A binder for this site on D,D-heptose 1,7-bisphosphate phosphatase from Bacteroidota faces a mixed surface: leucine, isoleucine and proline lie among charged side chains and backbone groups. Covering the nonpolar parts displaces water, but any polar group buried along with them needs a new partner.

Target sequence: MSADQKLYDTLFLDRDGVINKKIDYGYVLKIDDIEILKGVPDFLLKIKSSFRRIVIVTNQRCVGRKLISISTLEVINTKINSLTGNYIDRFYVCPHLSEENCNCRKPKIGLFLQALRDYPIDFENSWMVGDSETDLIPAKQLGIKSVFISKSSSVYADITVPSIVNLLTVFDKQS

The starting design is a 63-residue minibinder that meets the target with two helices: MSEKEKIEKIRKFLKRIAIIIAYFRQEMKKMEGSDPKSREKLRKKQAEKLIRMIRNFLRKLLQ

Structure prediction before any mutation:
Amino acid sequence: MSADQKLYDTLFLDRDGVINKKIDYGYVLKIDDIEILKGVPDFLLKIKSSFRRIVIVTNQRCVGRKLISISTLEVINTKINSLTGNYIDRFYVCPHLSEENCNCRKPKIGLFLQALRDYPIDFENSWMVGDSETDLIPAKQLGIKSVFISKSSSVYADITVPSIVNLLTVFDKQS
Amino acid sequence: MSEKEKIEKIRKFLKRIAIIIAYFRQEMKKMEGSDPKSREKLRKKQAEKLIRMIRNFLRKLLQ
Repeated sequence: MSADQKLYDTLFLDRDGVINKKIDYGYVLKIDDIEILKGVPDFLLKIKSSFRRIVIVTNQRCVGRKLISISTLEVINTKINSLTGNYIDRFYVCPHLSEENCNCRKPKIGLFLQALRDYPIDFENSWMVGDSETDLIPAKQLGIKSVFISKSSSVYADITVPSIVNLLTVFDKQS
Repeated sequence: MSEKEKIEKIRKFLKRIAIIIAYFRQEMKKMEGSDPKSREKLRKKQAEKLIRMIRNFLRKLLQ
């Protein structure tokens, strides 16, 4: 299927808690900290043909805390991409502390607008997958359909699933 | 599509555009004092994004 005939425009994904395991009371600061969540590589392989592009939008406060540099974060993100099949086209990162009042830290919309700079995104034919309401709120504001990975519901979510592997049936149903 | 459905889609789209414009105003505010070429480049990129969104919205609304 050609790029012009893809079912969906953009798949926006949170990184931590969606692609790789969150570290309780901490951060992914080095390669050895990466733990890819079960089923993620197979999920990306199976759905990549349905989307024109797949991008990550992630808050990485550890950079603002000077625990790692932006260049170290790029190494980590490159490794995450390689461990999941290299299907992620771009990583959009907010490196700021929450106290810095930047325009990019989710639930603000800045990371999504950075993606719009690079690609002719049709937000209404796009999906956001996250495990926090901070992922869902900007999606709803921009008309992006949202998936909440949670055991709890949210008024901001269009779909709620307990894990990313449950999304295979969601995206296949719309083919 | 009914006229009511078209009006509601337009209202939702205009709300989205207003949010994006507010964000763009904050981006320009952060560039106060930057050189004029950099500020104009950002303004042009912002305009290009808005035009593309409006064109895409109108295409879907009128099909």

All structures and binding effects described here are computed, and none is measured. Each round alters the best design so far, called the template.

## Round 1: R16N

Binder R16, in helix 1, lies against target E124 and L142, forming a salt bridge with the first and a hydrogen bond to the backbone of the second. R16N is predicted to be harmful. No reliable bound arrangement emerges, which suggests that this template depends on arginine's contacts.

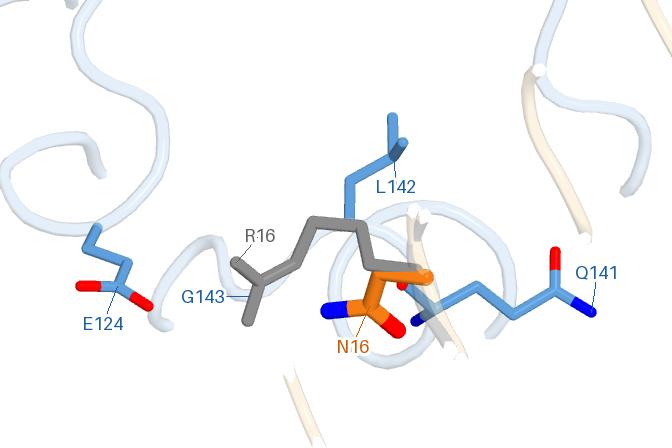
R16N is overlaid on the earlier design's pose near target E124 and L142, with the old side chain gray, the new one orange and target residues blue. The close-ups each come from a single predicted structure, whose polar contacts are dashed; the text follows the consensus of the predictions, so the two can differ.

## Round 2: K30R

Binder K30, in helix 1, only grazes target C102 and N103. K30R is computed to be neutral and is not kept. Arginine just brushes N103, so one marginal contact apparently replaces another.

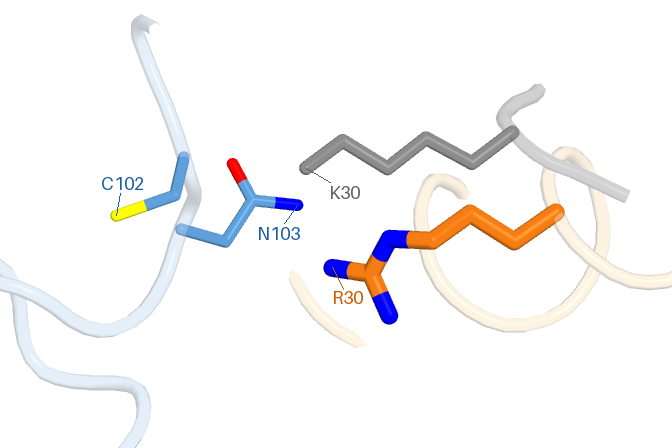
K30R is shown beside target C102 and N103.

## Round 3: R16K

R16K retains the positive charge of the binder residue that links target E124 and L142. The variant is expected to be a far weaker binder. It cannot be placed on the target with confidence. Charge alone seems insufficient, perhaps because lysine lacks arginine's flat, branched array of hydrogen-bond donors.

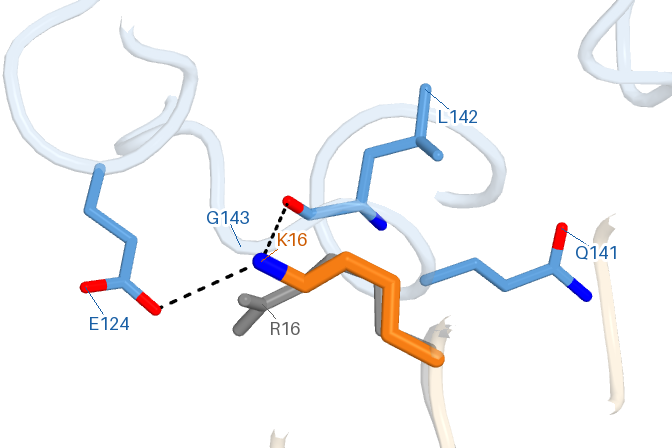
R16K is shown with target E124, Q141, L142 and G143.

## Round 4: I20V, Q26I and K60Y

In helix 1, binder I20 rests on target L113 and L142, and Q26 skims target N103. In helix 2, K60 pairs with target D122. Together, the three changes are computed to be strongly unfavorable. The binding geometry becomes uncertain. Reduced nonpolar packing and a lost salt bridge are both plausible causes, but neither is isolated.

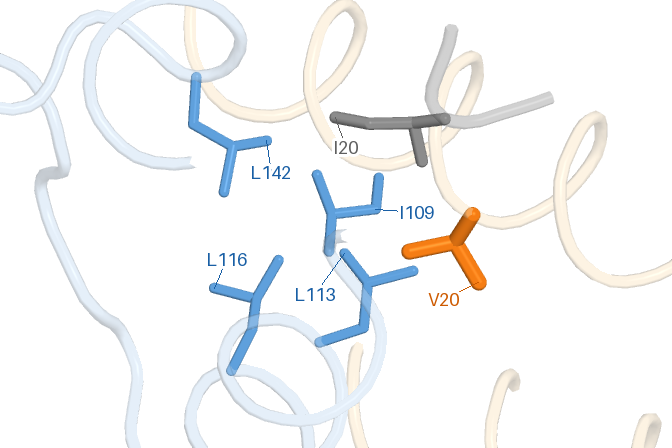
I20V is shown among target I109, L113, L116 and L142.

## Round 5: R52Q

Binder R52, in helix 2, leans on target P120. R52Q is predicted to be helpful and enters the template. Glutamine touches the same proline, so the contacts do not explain the gain, although a shorter, uncharged side chain may be easier to accommodate there.

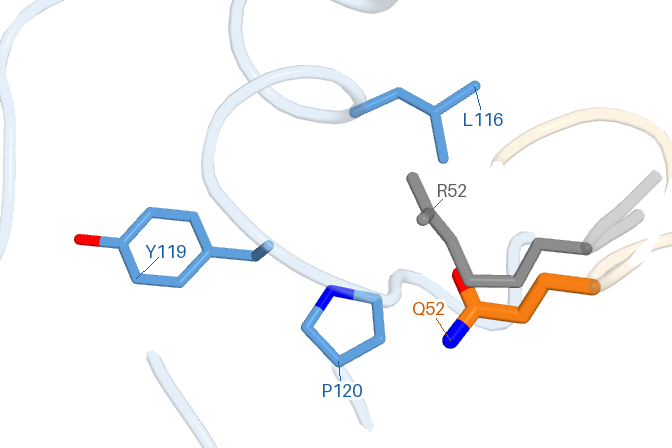
R52Q is shown near target L116, Y119 and P120.

## Round 6: K49V

Binder K49, in helix 2, lies across target L116 and R117 and hydrogen-bonds to the backbone of target L116 and Y119. K49V is computed to be favorable and is carried forward. Valine keeps the packing without the hydrogen bonds. Elsewhere, binder F24 meets target L113, while K30 contacts target N103 and bonds to the backbone of target N101. Removing a positive charge beside R117 probably helps.

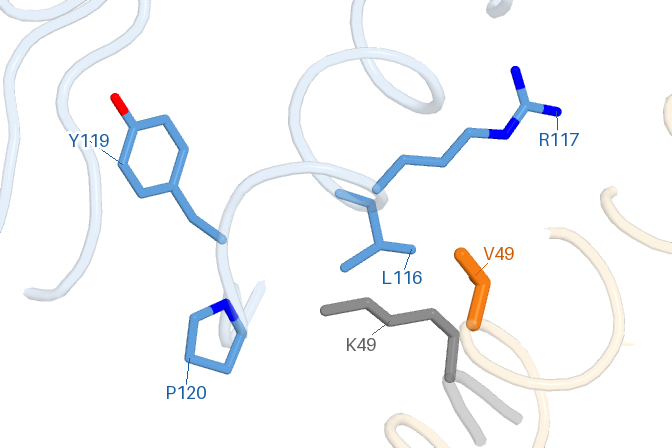
K49V is shown against target L116, R117 and Y119.

## Round 7: I20W

I20W enlarges the helix 1 residue seated on target L113 and L142. The change is predicted to be very harmful, and isoleucine stays. No dependable model of the complex results. The indole ring is probably too bulky for the space beside these leucines.

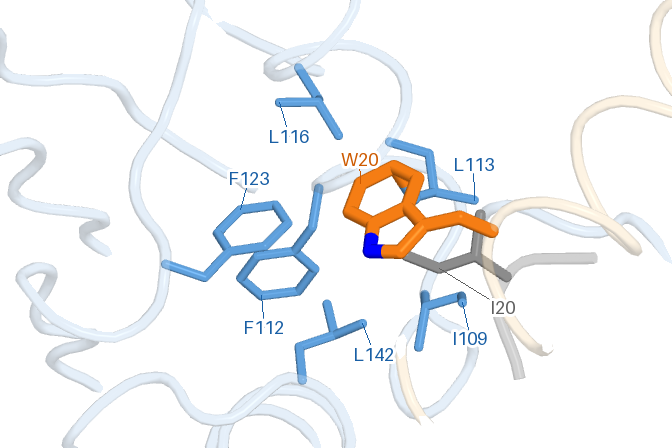
I20W is shown amid target I109, F112, L113, L116, F123 and L142.

## Round 8: K45D

Binder K45, in helix 2, sits against target R117. With K45D, the design is expected to be a stronger binder, and it becomes the template. Aspartate keeps the contact and adds a salt bridge, likely turning repulsion into attraction. Binder E27 trades its own bridge to R117 for packing and a hydrogen bond at target N103. Binder K41 now lies near the like-charged R117, and F24 loses its packing against target L113.

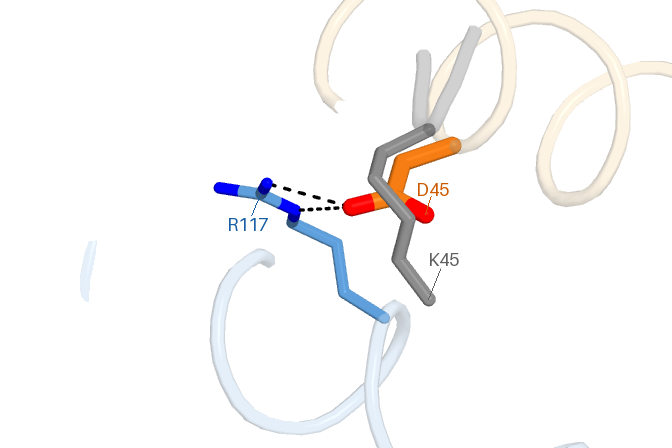
K45D is shown next to target R117.

## Round 9: Q52N

Binder Q52 rests on target P120, and Q52N shortens it by one methylene group. The change is predicted to be harmless but is not adopted. Asparagine scarcely reaches P120, and binder M53 loses its contact with target L116. This template apparently tolerates looser packing here.

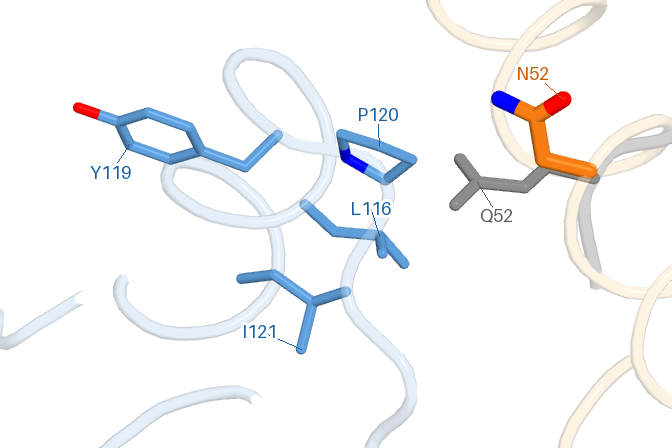
Q52N is shown with target L116, Y119, P120 and I121.

## Round 10: E48Q, Q52N and N56M

All three changes fall in helix 2. Binder E48 has no stable target contact, Q52 touches target P120, and N56 hydrogen-bonds to target D122. The combination is computed to be favorable and is kept.

Q48 now lies against target R117. N52 hydrogen-bonds to the backbone of target L116 and R117 and contacts target L116, Y119 and P120, while M56 spreads over target P120, I121 and D122. Binder I19 and K60 add packing against target Q141 and D122, respectively. Since Q52N alone is neutral, its richer contacts seem to depend on the accompanying changes, and no single change can be credited.

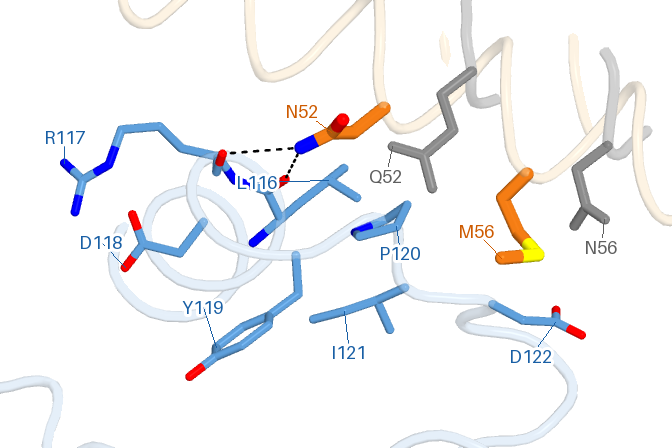
Q52N and N56M are shown along target residues L116 through D122.

## Round 11: M53L

Binder M53, in helix 2, contacts target L116. M53L is computed to be neutral, so methionine remains. Leucine makes the same contact, suggesting that either nonpolar side chain serves.

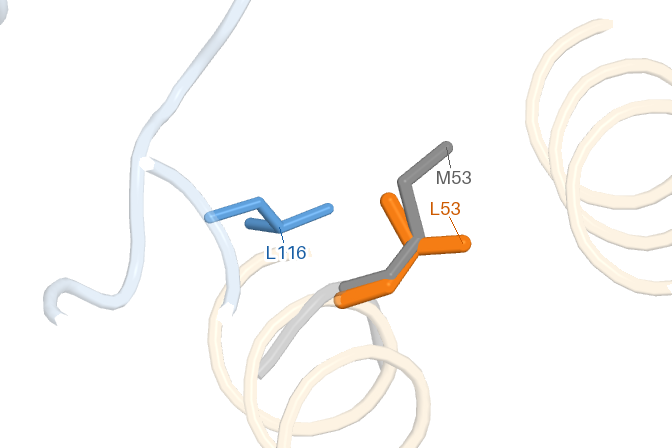
M53L is shown beside target L116.

## Round 12: I19S

Binder I19, in helix 1, lies against target Q141. I19S is predicted to be harmful and is dropped. Serine hydrogen-bonds to Q141, while binder M56 loses contact with target P120. A hydrogen bond that competes with water may not repay the lost packing.

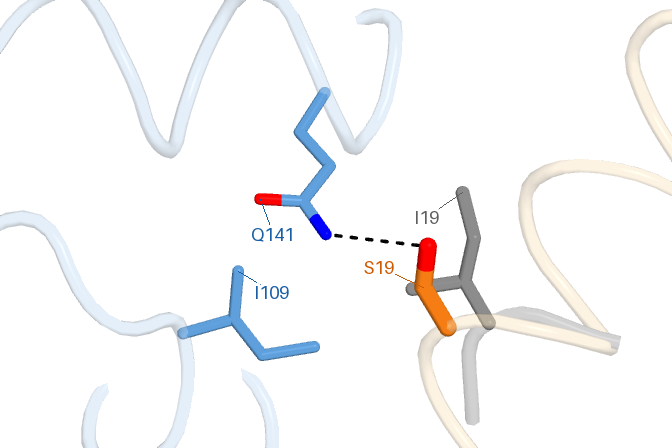
I19S is shown near target I109 and Q141.

## Round 13: K9I and Y23H

In helix 1, binder K9 only brushes target E124, whereas Y23 covers target N103, I109, G110 and L113. The double variant is expected to be a stronger binder and becomes the template. I9 has no persistent contact, and H23 retains all of tyrosine's partners except G110. Binder K12 gains packing and a salt bridge with target E124, R16 gains contact with target F123, and E27 loses its hydrogen bond to target N103. The benefit may be indirect and cannot be assigned to either change.

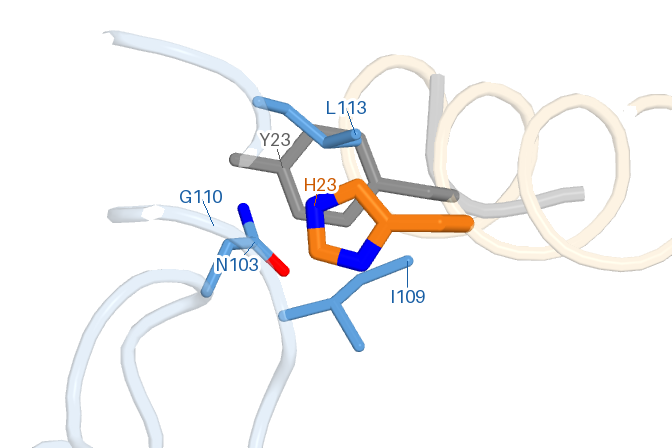
Y23H is shown with target N103, I109, G110 and L113.

## Round 14: F24I, V49S and R59H

Binder F24, in helix 1, grazes target L113. In helix 2, V49 rests on target L116 and R117, and R59 sits near the like charge of the target's R52. The set is predicted to be harmless, and the template stands. I24 and H59 make no lasting contacts, while S49 touches L116 and hydrogen-bonds to the backbone of L113 and R117. A small polar residue seems acceptable at position 49, though opposing effects could cancel.

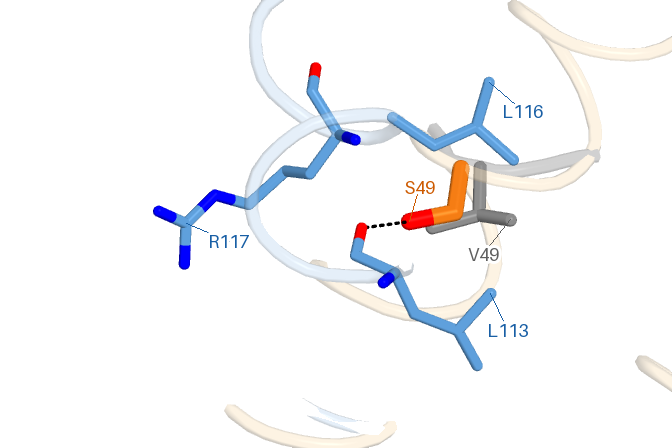
V49S is shown against target L113, L116 and R117.

## Round 15: Q26E, V49Y and M53L

Binder Q26 skims target N103, V49 contacts target L116 and R117, and M53 also meets L116. These changes are computed to be strongly unfavorable and are discarded. E26 still hardly reaches N103, Y49 spans target L113, Q114, L116 and R117, and L53 touches target L116 and F123. Because M53L alone is neutral in round 11, crowding by tyrosine is a plausible cause, although Q26E may contribute. Wider contact need not mean a better fit.

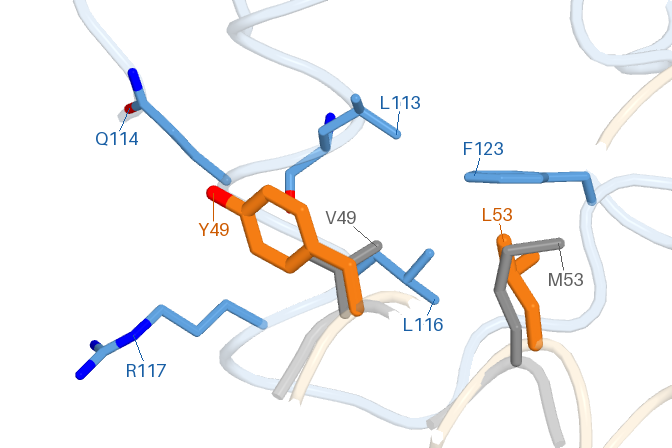
V49Y and M53L are shown with target L113, Q114, L116, R117 and F123.

## Round 16: Q26D

Q26D places an acid at the helix 1 position that lightly touches target N103. It is computed to be neutral and is not retained. Aspartate hydrogen-bonds to N103 while binder K30 loses its bond to that residue, so the exchange probably brings no net gain.

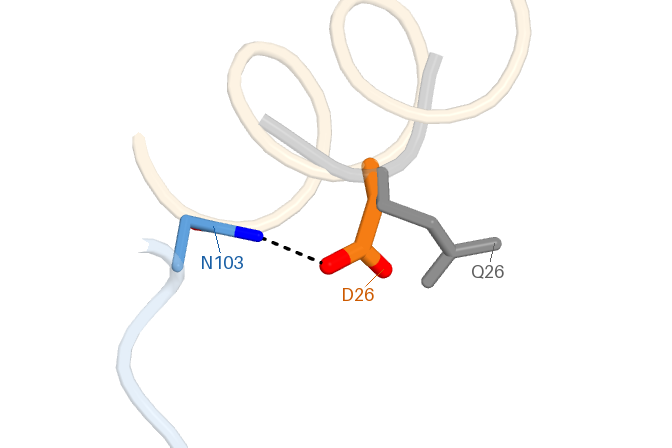
Q26D is shown beside target N103.

## Round 17: S34A

Binder S34 lies in a loop, with no consistent target contact. S34A is predicted to be harmless, and the template is unchanged. Alanine likewise finds no partner, as suits a position outside the interface.

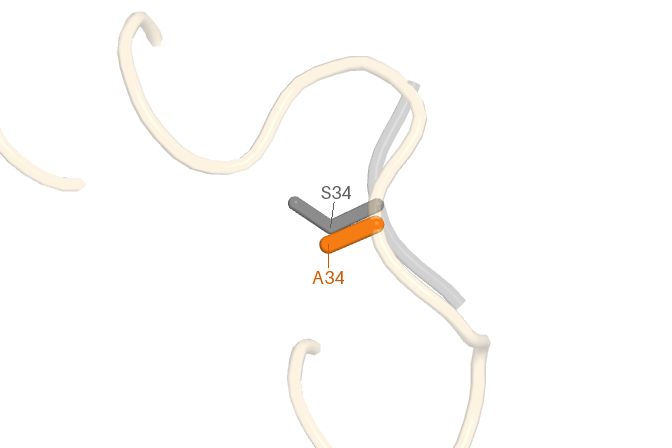
S34A is shown with no target residue close enough to draw.

## Round 18: R16N

Binder R16 now touches target F123, pairs with target E124 and hydrogen-bonds to the backbone of target L142. On this template, R16N is computed to be neutral, and it is not kept. Asparagine preserves only the backbone bond, and binder I20 loses contact with L142. The contrast with round 1 suggests that contacts gained since, perhaps including binder K12's bridge to E124, reduce the dependence on arginine.

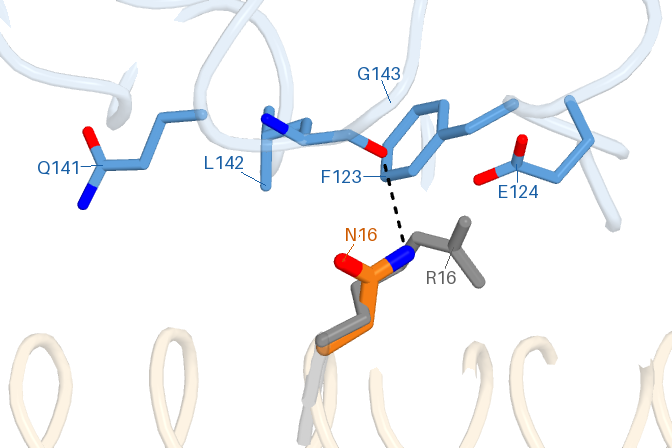
R16N is shown with target F123, E124 and L142.

## Round 19: K12D

Binder K12, in helix 1, lies against target E124 and forms a salt bridge with it. K12D is predicted to be harmless, though lysine stays. Aspartate still touches E124, now with like charges adjacent. The contacts do not explain this tolerance, but the bridge appears to contribute little while binder R16 is present.

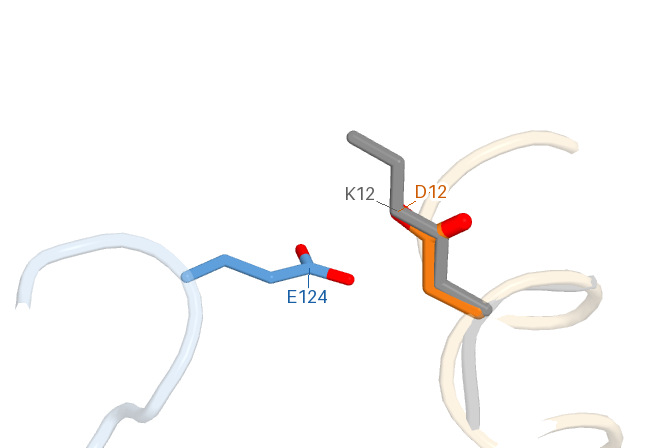
K12D is shown next to target E124.

## What the predictions favor

The best design is the template from round 13, expected to be a far stronger binder than the start. It carries K9I, Y23H, K45D, E48Q, K49V, R52N and N56M, and its interface is modelled with confidence.

Final sequence: MSEKEKIEIIRKFLKRIAIIIAHFRQEMKKMEGSDPKSREKLRKDQAQVLINMIRMFLRKLLQ

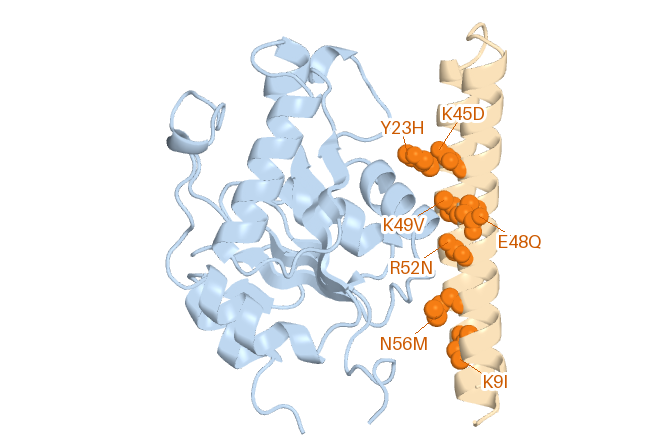
The final complex is shown with the target pale blue, the binder pale orange and side chains that differ from the start as orange spheres.

On binder helix 1, the predictions favor isoleucine at position 20 against target L113 and L142, and isoleucine over serine at 19. Arginine at 16 links target E124 and L142, although asparagine suffices in the developed interface. Histidine at 23, tested only alongside K9I, covers target N103, I109 and L113.

On helix 2, they favor an acid at 45 facing target R117, a compact uncharged residue at 49, and methionine or leucine at 53 against target L116. Binder Q48, N52 and M56 are favored as a group, combining backbone hydrogen bonds with packing from target L116 to D122, where binder K60 supplies a salt bridge.

They disfavor tryptophan at 20, lysine at 16 in the starting interface, lysines at 45 and 49 beside target R117, and probably a large aromatic residue at 49.